Designing a minibinder for a Streptomyces methyltransferase domain-containing protein

The binder covers a largely hydrophobic stretch of beta strands, bordered by charged helices and loops, on a methyltransferase domain-containing protein from Streptomyces. Its 68 residues meet this surface with two helices and a strand that pairs with the target's backbone. Everything said here about structure and binding is computed rather than measured.

Target sequence: MDVGAGTGRDAAALARRGYQVVAAEPVRELREVAQRLHSSEDIRWAEDSLPELSRLEGAFELTLLSAVWMHLPPTARGQAMKRLAALLAPSGLLVVSLRRGAPPTDRVMSDVPAEEVVRDAQQAGLQLVRLVEEGADRLGRAEVWWQTVALRKGEA

Starting binder: SFPDDDDDEDMEKLLEEVLKLFEEIKKDGSFSDKQMDKFFEAVMKYLKGRREQKDDETEPLQIFIKIN

Predicted starting complex, target first:
Amino acid sequence: MDVGAGTGRDAAALARRGYQVVAAEPVRELREVAQRLHSSEDIRWAEDSLPELSRLEGAFELTLLSAVWMHLPPTARGQAMKRLAALLAPSGLLVVSLRRGAPPTDRVMSDVPAEEVVRDAQQAGLQLVRLVEEGADRLGRAEVWWQTVALRKGEA
Amino acid sequence: SFPDDDDDEDMEKLLEEVLKLFEEIKKDGSFSDKQMDKFFEAVMKYLKGRREQKDDETEPLQIFIKIN
Repeated sequence: MDVGAGTGRDAAALARRGYQVVAAEPVRELREVAQRLHSSEDIRWAEDSLPELSRLEGAFELTLLSAVWMHLPPTARGQAMKRLAALLAPSGLLVVSLRRGAPPTDRVMSDVPAEEVVRDAQQAGLQLVRLVEEGADRLGRAEVWWQTVALRKGEA
Repeated sequence: SFPDDDDDEDMEKLLEEVLKLFEEIKKDGSFSDKQMDKFFEAVMKYLKGRREQKDDETEPLQIFIKIN
């Protein structure tokens, strides 16, 4: 079974290019399988999850999150953003991609607008750099569309 | 399978482009609009391609990167 299809494959590709990659996977069985599948790559696998990310250390220069934010309960989003901001290096960039539209009925997720993410980020001291939409339908009223936000930490 | 194998190689190339452009921004020390436009265009291509390749567009991605 393919355990590392998403984050695992991307993390492995990055590690092969010489980047220092940290992958957070709280579920032990999934983490252990991914570690075995990608044992030859320089990937640090952390037992960690949003909103805490308490085991991650250091300053990351680029953080990519896609299809993650809408799974956070509303009460955890501020804490999550403050933690992500703290984990960024000076001038570091956080990219968050959001699925917009009615949540699938078979998933626990919310429709979170980019404006809310930007508000949380600004309260955590990050600056909005880019906000882009894609996936609009025939007349710009898509049932599902995506918003992607790039947020920057100031210089030290 | 044919499309899936080709898609994996294409996705790796898209991700490599994202990182290459980010490294250029980091080395310049500037965050000019032009550089950010190119970088973000690469990010959008990567994320869109990832969603289109997977049957489950809600598959999460969370990657934390240090560049030396």

Each round makes two swaps in the running best, initially the starting binder.

Would F64R with I65M be a gain or a loss for binding? A large predicted loss. Binder Phe64 sat among target Leu53, Leu56, Phe60 and Leu84, and binder Ile65 against target Leu14, Tyr19 and Leu62. Both replacements only graze the target and lose their backbone pairing. Arginine's charge probably suits this oily site poorly.

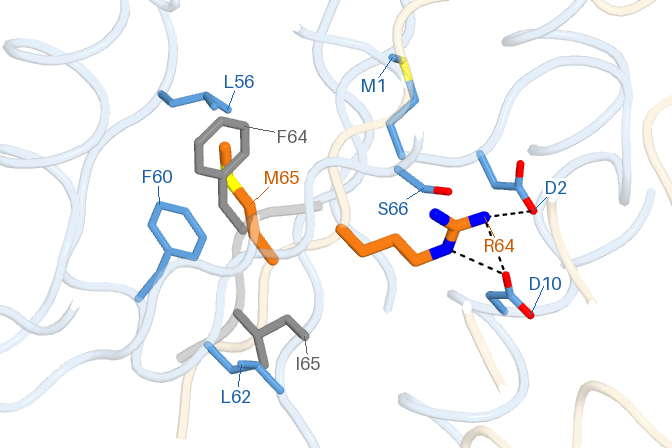
F64R and I65M near target Leu56, Phe60 and Leu62, with the old binder laid onto the new pose, old side chains gray, new ones orange and target residues blue. Each close-up shows one of several predicted models, with close polar atoms joined by dashes; the description keeps to bonds found in a majority of the models.

Is D56H with N68S deleterious? No, it is predicted to be neutral. Binder position 56 gives up its salt bridge to target Arg107, and position 68 loosens against target Gln20. Neither contact appears essential, and the running best stays.

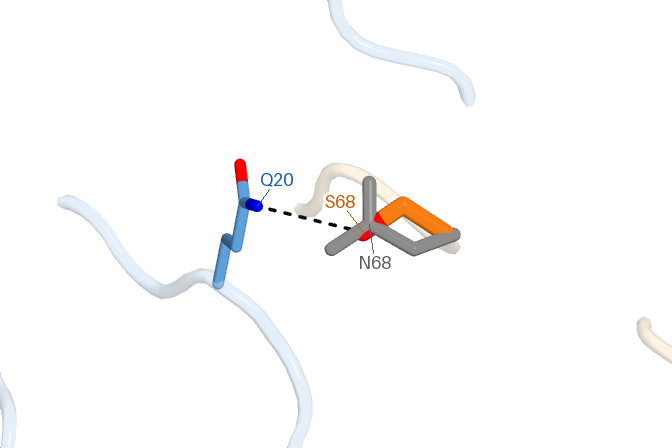
N68S beside target Gln20.

May I ask whether L19V with I65M is bad news? Neither good nor bad, in the prediction. Valine still touches target Leu14 and Tyr19, while methionine preserves isoleucine's packing and backbone bonds. The pair is not kept, but it points to F64R as the likely culprit earlier.

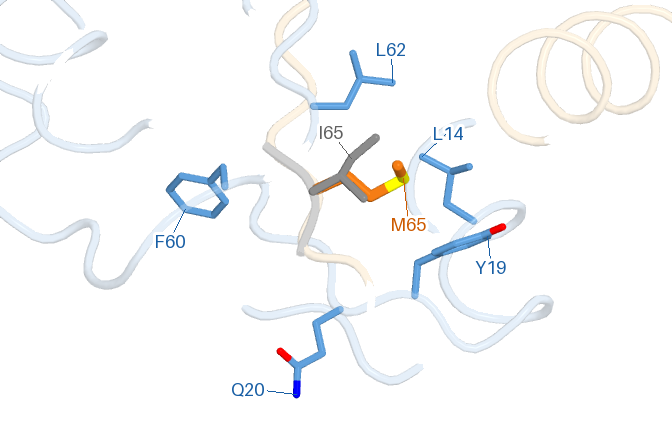
I65M among target Leu14, Tyr19 and Leu62.

Is my colleague right that L19F with R51Y binds more poorly than the running best? Yes, predicted binding is far poorer. Phenylalanine retains leucine's contacts and adds target Leu62. Tyrosine stays against target Trp146 but loses arginine's salt bridge to target Glu134. Either the extra bulk or the missing charge could be responsible.

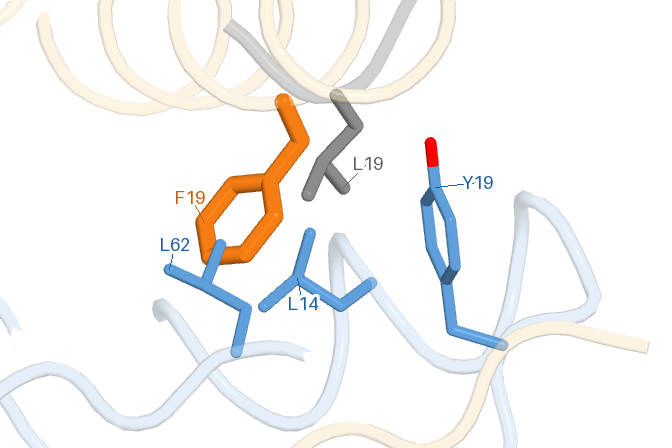
L19F among target Leu14, Tyr19 and Leu62.

Would F22L with R51Y be a gain or a loss? A predicted loss. The smaller leucine keeps target Leu62 but no longer reaches Glu61 or Leu93. Tyrosine hydrogen-bonds to target Ser97, yet the Glu134 bridge is again missing, which suggests that it matters.

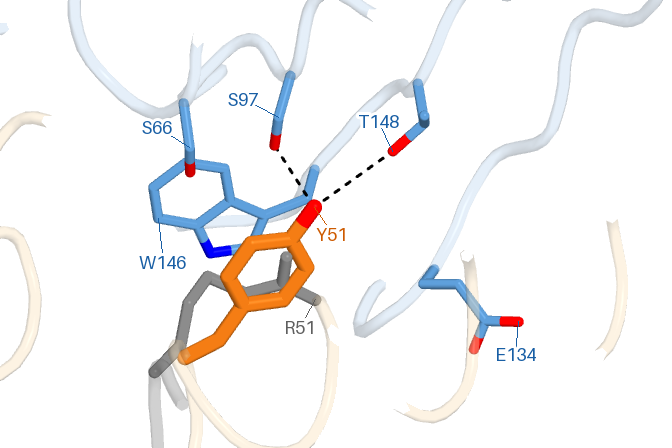
R51Y near target Ser97, Glu134 and Trp146.

Is E23Y with L47R deleterious? Yes, severely so in the model. Binder position 23 loses its hydrogen bond and packing with target Tyr19. Arginine, replacing a loosely engaged leucine, reaches target Glu134 and Trp146, but its new salt bridge does not rescue the pair.

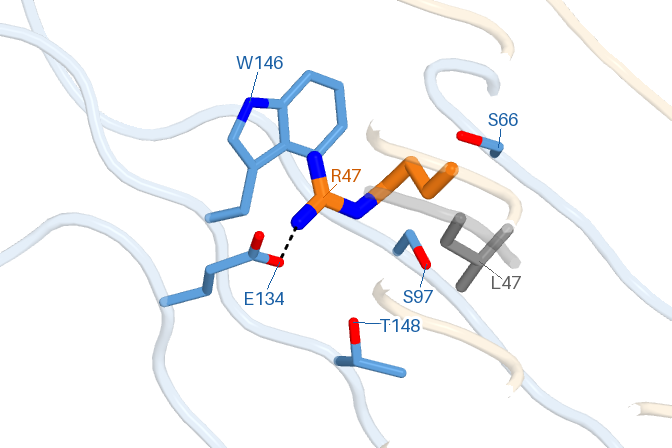
L47R near target Glu134, Trp146 and Thr148.

Might V43W with N68H be bad news? Predicted binding is much the same. Where valine only brushed target Val95, tryptophan rests on target Leu64 and hydrogen-bonds to Ser97. Histidine maintains the contact with target Gln20. The added contacts bring no clear benefit, and neither swap is kept.

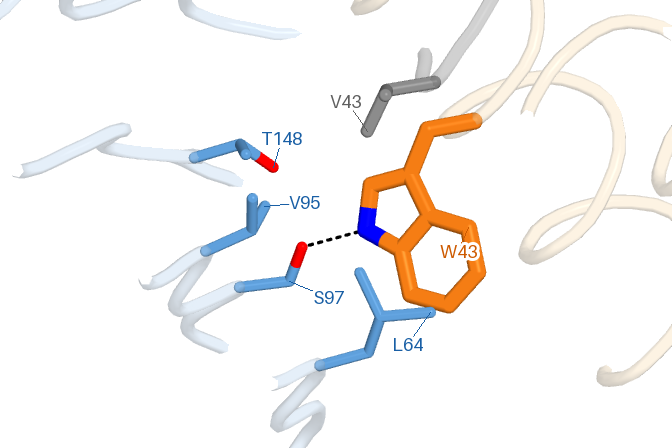
V43W among target Leu64, Val95 and Ser97.

Does D8E with L15I weaken binding, as my colleague thinks? No, computed binding is comparable. Glutamate still touches target Arg9 but lacks aspartate's salt bridge. Isoleucine leaves target Asp10 while preserving the hydrophobic contact with Leu14, which may be enough. The running best stands.

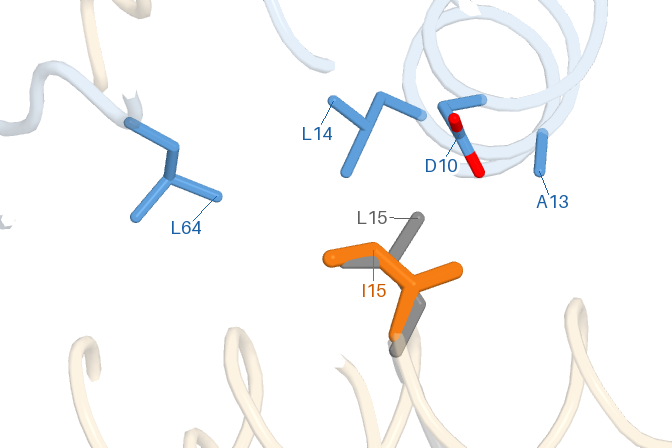
L15I near target Asp10 and Leu14.

Would R51D with P60E bring a gain or a loss? A large loss is predicted. Glutamate gains a hydrogen bond to target His71 that proline lacked. Aspartate reverses the charge at binder position 51 and breaks its bridge to target Glu134. That is a plausible cause, even though binder Lys48 now pairs with Glu134.

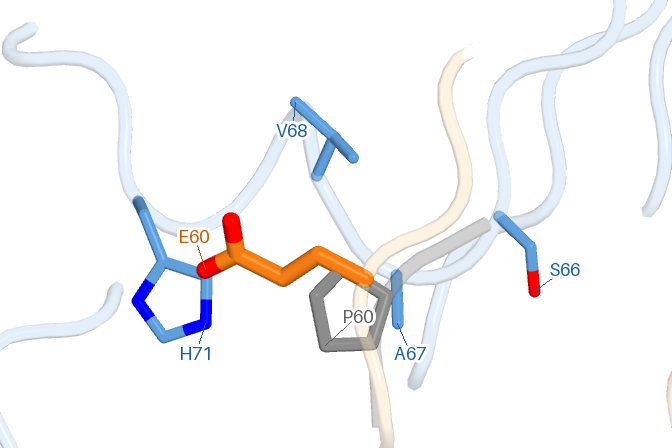
P60E beside target Val68 and His71.

Is K26M with P60V harmful? No, it is modelled as neutral. Methionine stays against target Glu61 without lysine's salt bridge, and valine, replacing a lightly touching proline, makes a backbone hydrogen bond to target Thr7. These changes may offset each other or simply matter little. Neither is carried forward.

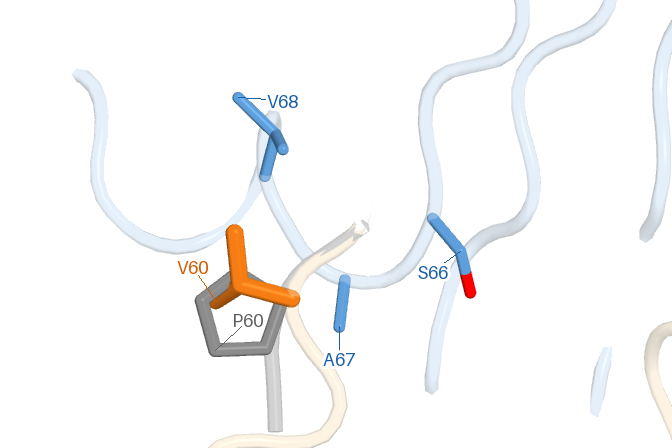
P60V near target Ser66, Ala67 and Val68.

Could you tell me whether E16S with F64S is bad news? Neither good nor bad, by prediction, so the running best stays. Binder position 16 trades a salt bridge with target Arg17 for a hydrogen bond. Binder Ser64 loses the ring's leucine contacts but keeps backbone pairing with target Val22 and hydrogen-bonds to Thr63. Compared with F64R, this suggests that strand pairing matters more than filling the pocket.

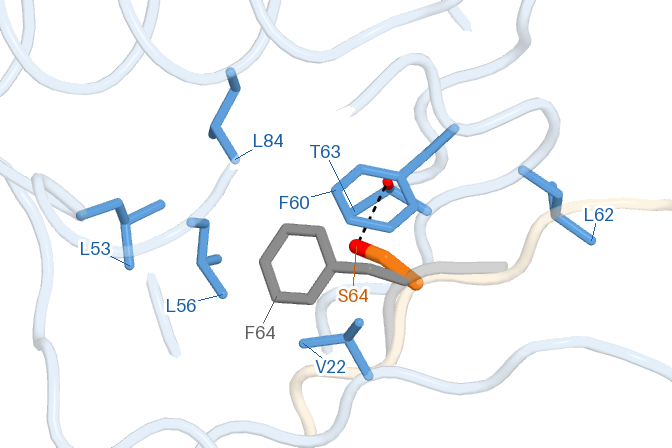
F64S near target Val22, Phe60 and Thr63.

Is it true, as my colleague suspects, that E59Q with I65Q binds more poorly? Yes, predicted binding falls. Binder position 59 loses its hydrogen bond to the backbone of target Gly6. Binder Gln65 retains only target Leu14, its strand pairing disappears, and the binder shifts. Since methionine can be tolerated here, glutamine's polarity is a likely problem.

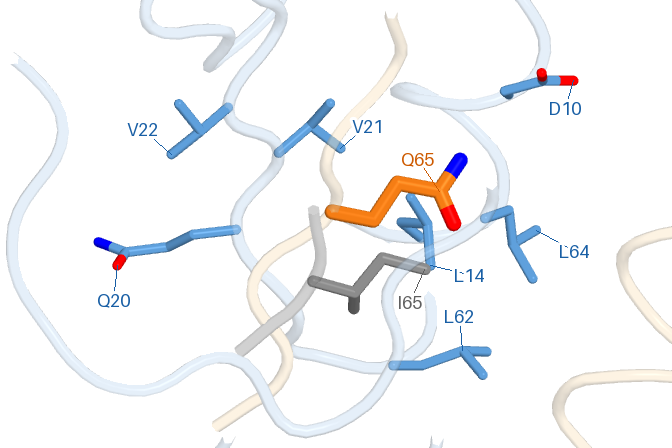
I65Q near target Leu14, Val22 and Leu62.

Would D37R with F39D be a gain or a loss? A large predicted loss. The variant cannot be placed reliably on the target, so only the old contacts offer clues. Binder Asp37 paired with target Arg130, which arginine should repel. Binder Phe39 lay against target Leu93, a poor neighbor for charged aspartate.

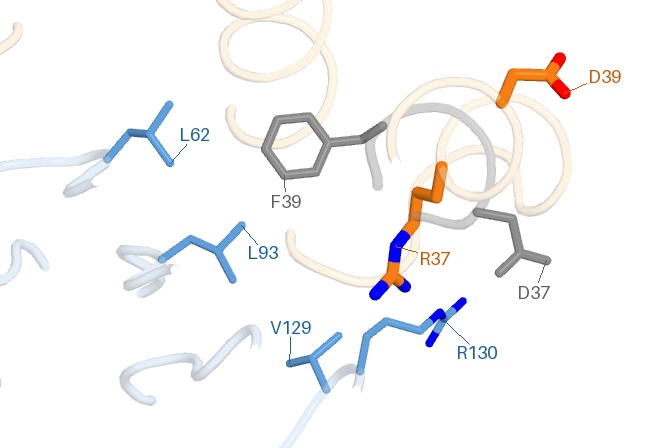
F39D and D37R, laid onto the earlier design's pose, near target Leu93 and Arg130.

Is E57D with T58G deleterious? No, the expected effect is neutral. Aspartate keeps the bridge to target Arg99 and adds others to Arg107 and Arg141, but approaches the negative Asp137. Glycine forfeits threonine's contacts with target Arg107 and Met109. Gains and losses may cancel, and the pair is set aside.

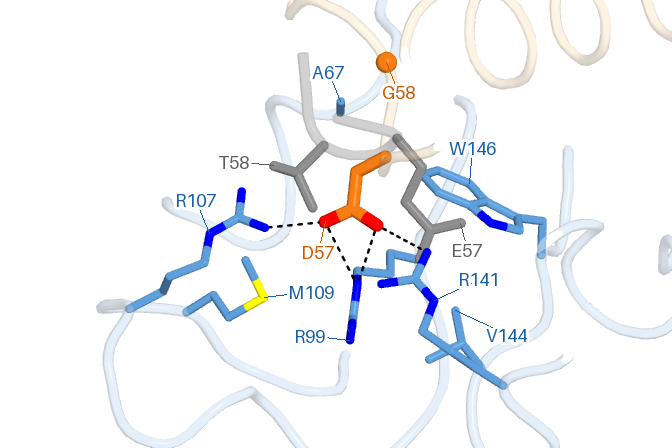
E57D and T58G near target Arg99, Arg107, Met109 and Arg141.

May I ask if L15E with D37E is bad news? Yes, it is predicted to be. Binder position 15 abandons hydrophobic contact with target Leu14 and puts a negative charge near target Asp10, probably an unfavorable exchange. Binder Glu37 touches target Arg130 without aspartate's salt bridge, so either swap may contribute.

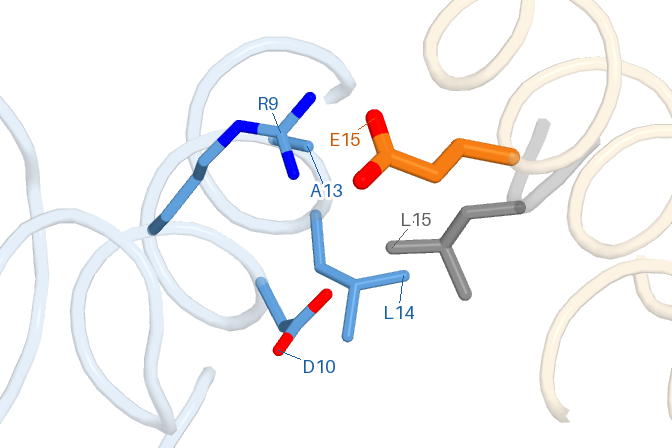
L15E near target Asp10 and Leu14.

My colleague expects F31Y with K48Y to bind more poorly; do you agree? No, modelled binding is comparable. Binder Tyr31 keeps a ring against target Arg152 and hydrogen-bonds to the backbone of Ser91. Binder position 48 hardly meets target Glu134 either way. The starting binder remains the running best.

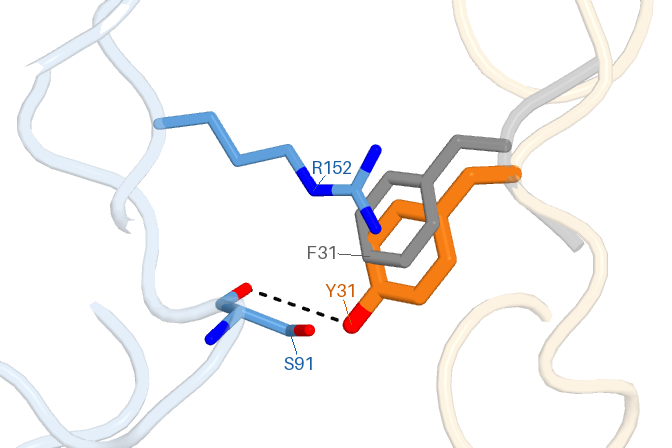
F31Y beside target Ser91 and Arg152.

Would M36L with I67R be a gain or a loss? A predicted gain, and both swaps enter the running best. Leucine keeps methionine's contact with target Val129 and adds Arg130. Arginine still lies against target Tyr19 and now hydrogen-bonds to it, although a backbone bond to target Glu61 goes. Its long stem and polar tip plausibly suit tyrosine, but the two swaps cannot be credited separately.

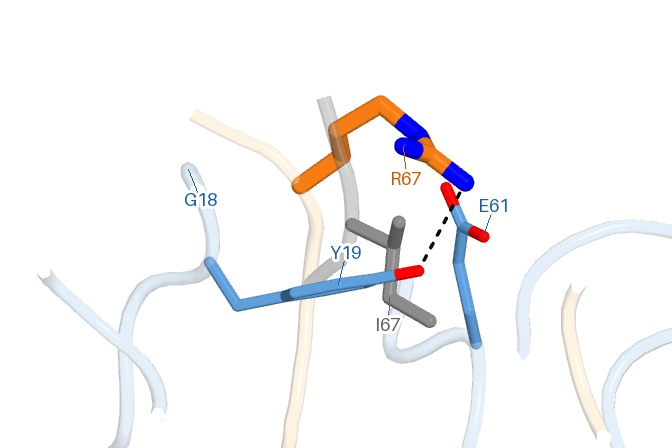
I67R near target Gly18, Tyr19 and Glu61.

Is E12M with F40M deleterious? No, it is predicted to be advantageous, and both are kept. Binder position 12 exchanges target Ala13 and a salt bridge with Arg16 for packing against Leu14 and Glu41. Binder position 40 keeps target Arg130 and Ala150, leaves Val129, and gains Val132 and Thr148. Flexible methionines may fit these surfaces better, though neither is tested alone.

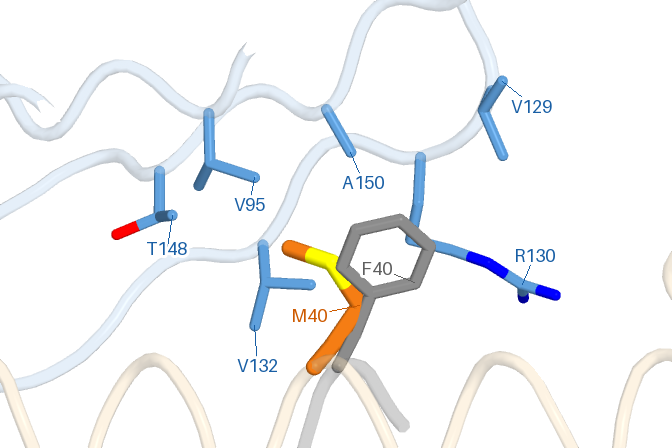
F40M among target Arg130, Val132, Thr148 and Ala150.

The overall best carries E12M, M36L, F40M and I67R. It has a confidently modelled interface and is predicted to bind far better than the start.

Final binder: SFPDDDDDEDMMKLLEEVLKLFEEIKKDGSFSDKQLDKFMEAVMKYLKGRREQKDDETEPLQIFIKRN

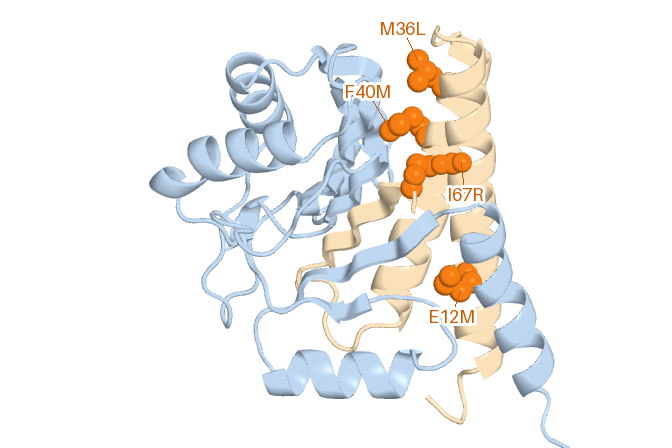
The whole final complex, with the target pale blue, the binder pale orange and side chains that differ from the start as orange spheres.

The predictions favor a binder whose strand stays paired with the target's backbone across positions 61 to 66. Position 65 suits a hydrophobic side chain, 64 accepts phenylalanine or serine, and 67 suits arginine against target Tyr19. On the binder's helices, they favor methionine at 12 and 40, leucine at 36, modest aliphatic side chains at 15 and 19, and phenylalanine at 22 and 39. They also favor keeping binder Glu23, Asp37 and Arg51 opposite target Tyr19, Arg130 and Glu134, respectively.

They disfavor charge at binder positions 15, 39, 47 and 64, glutamine at 65, and loss of the positive charge at 51. Because swaps always come in pairs, each of these preferences remains an inference.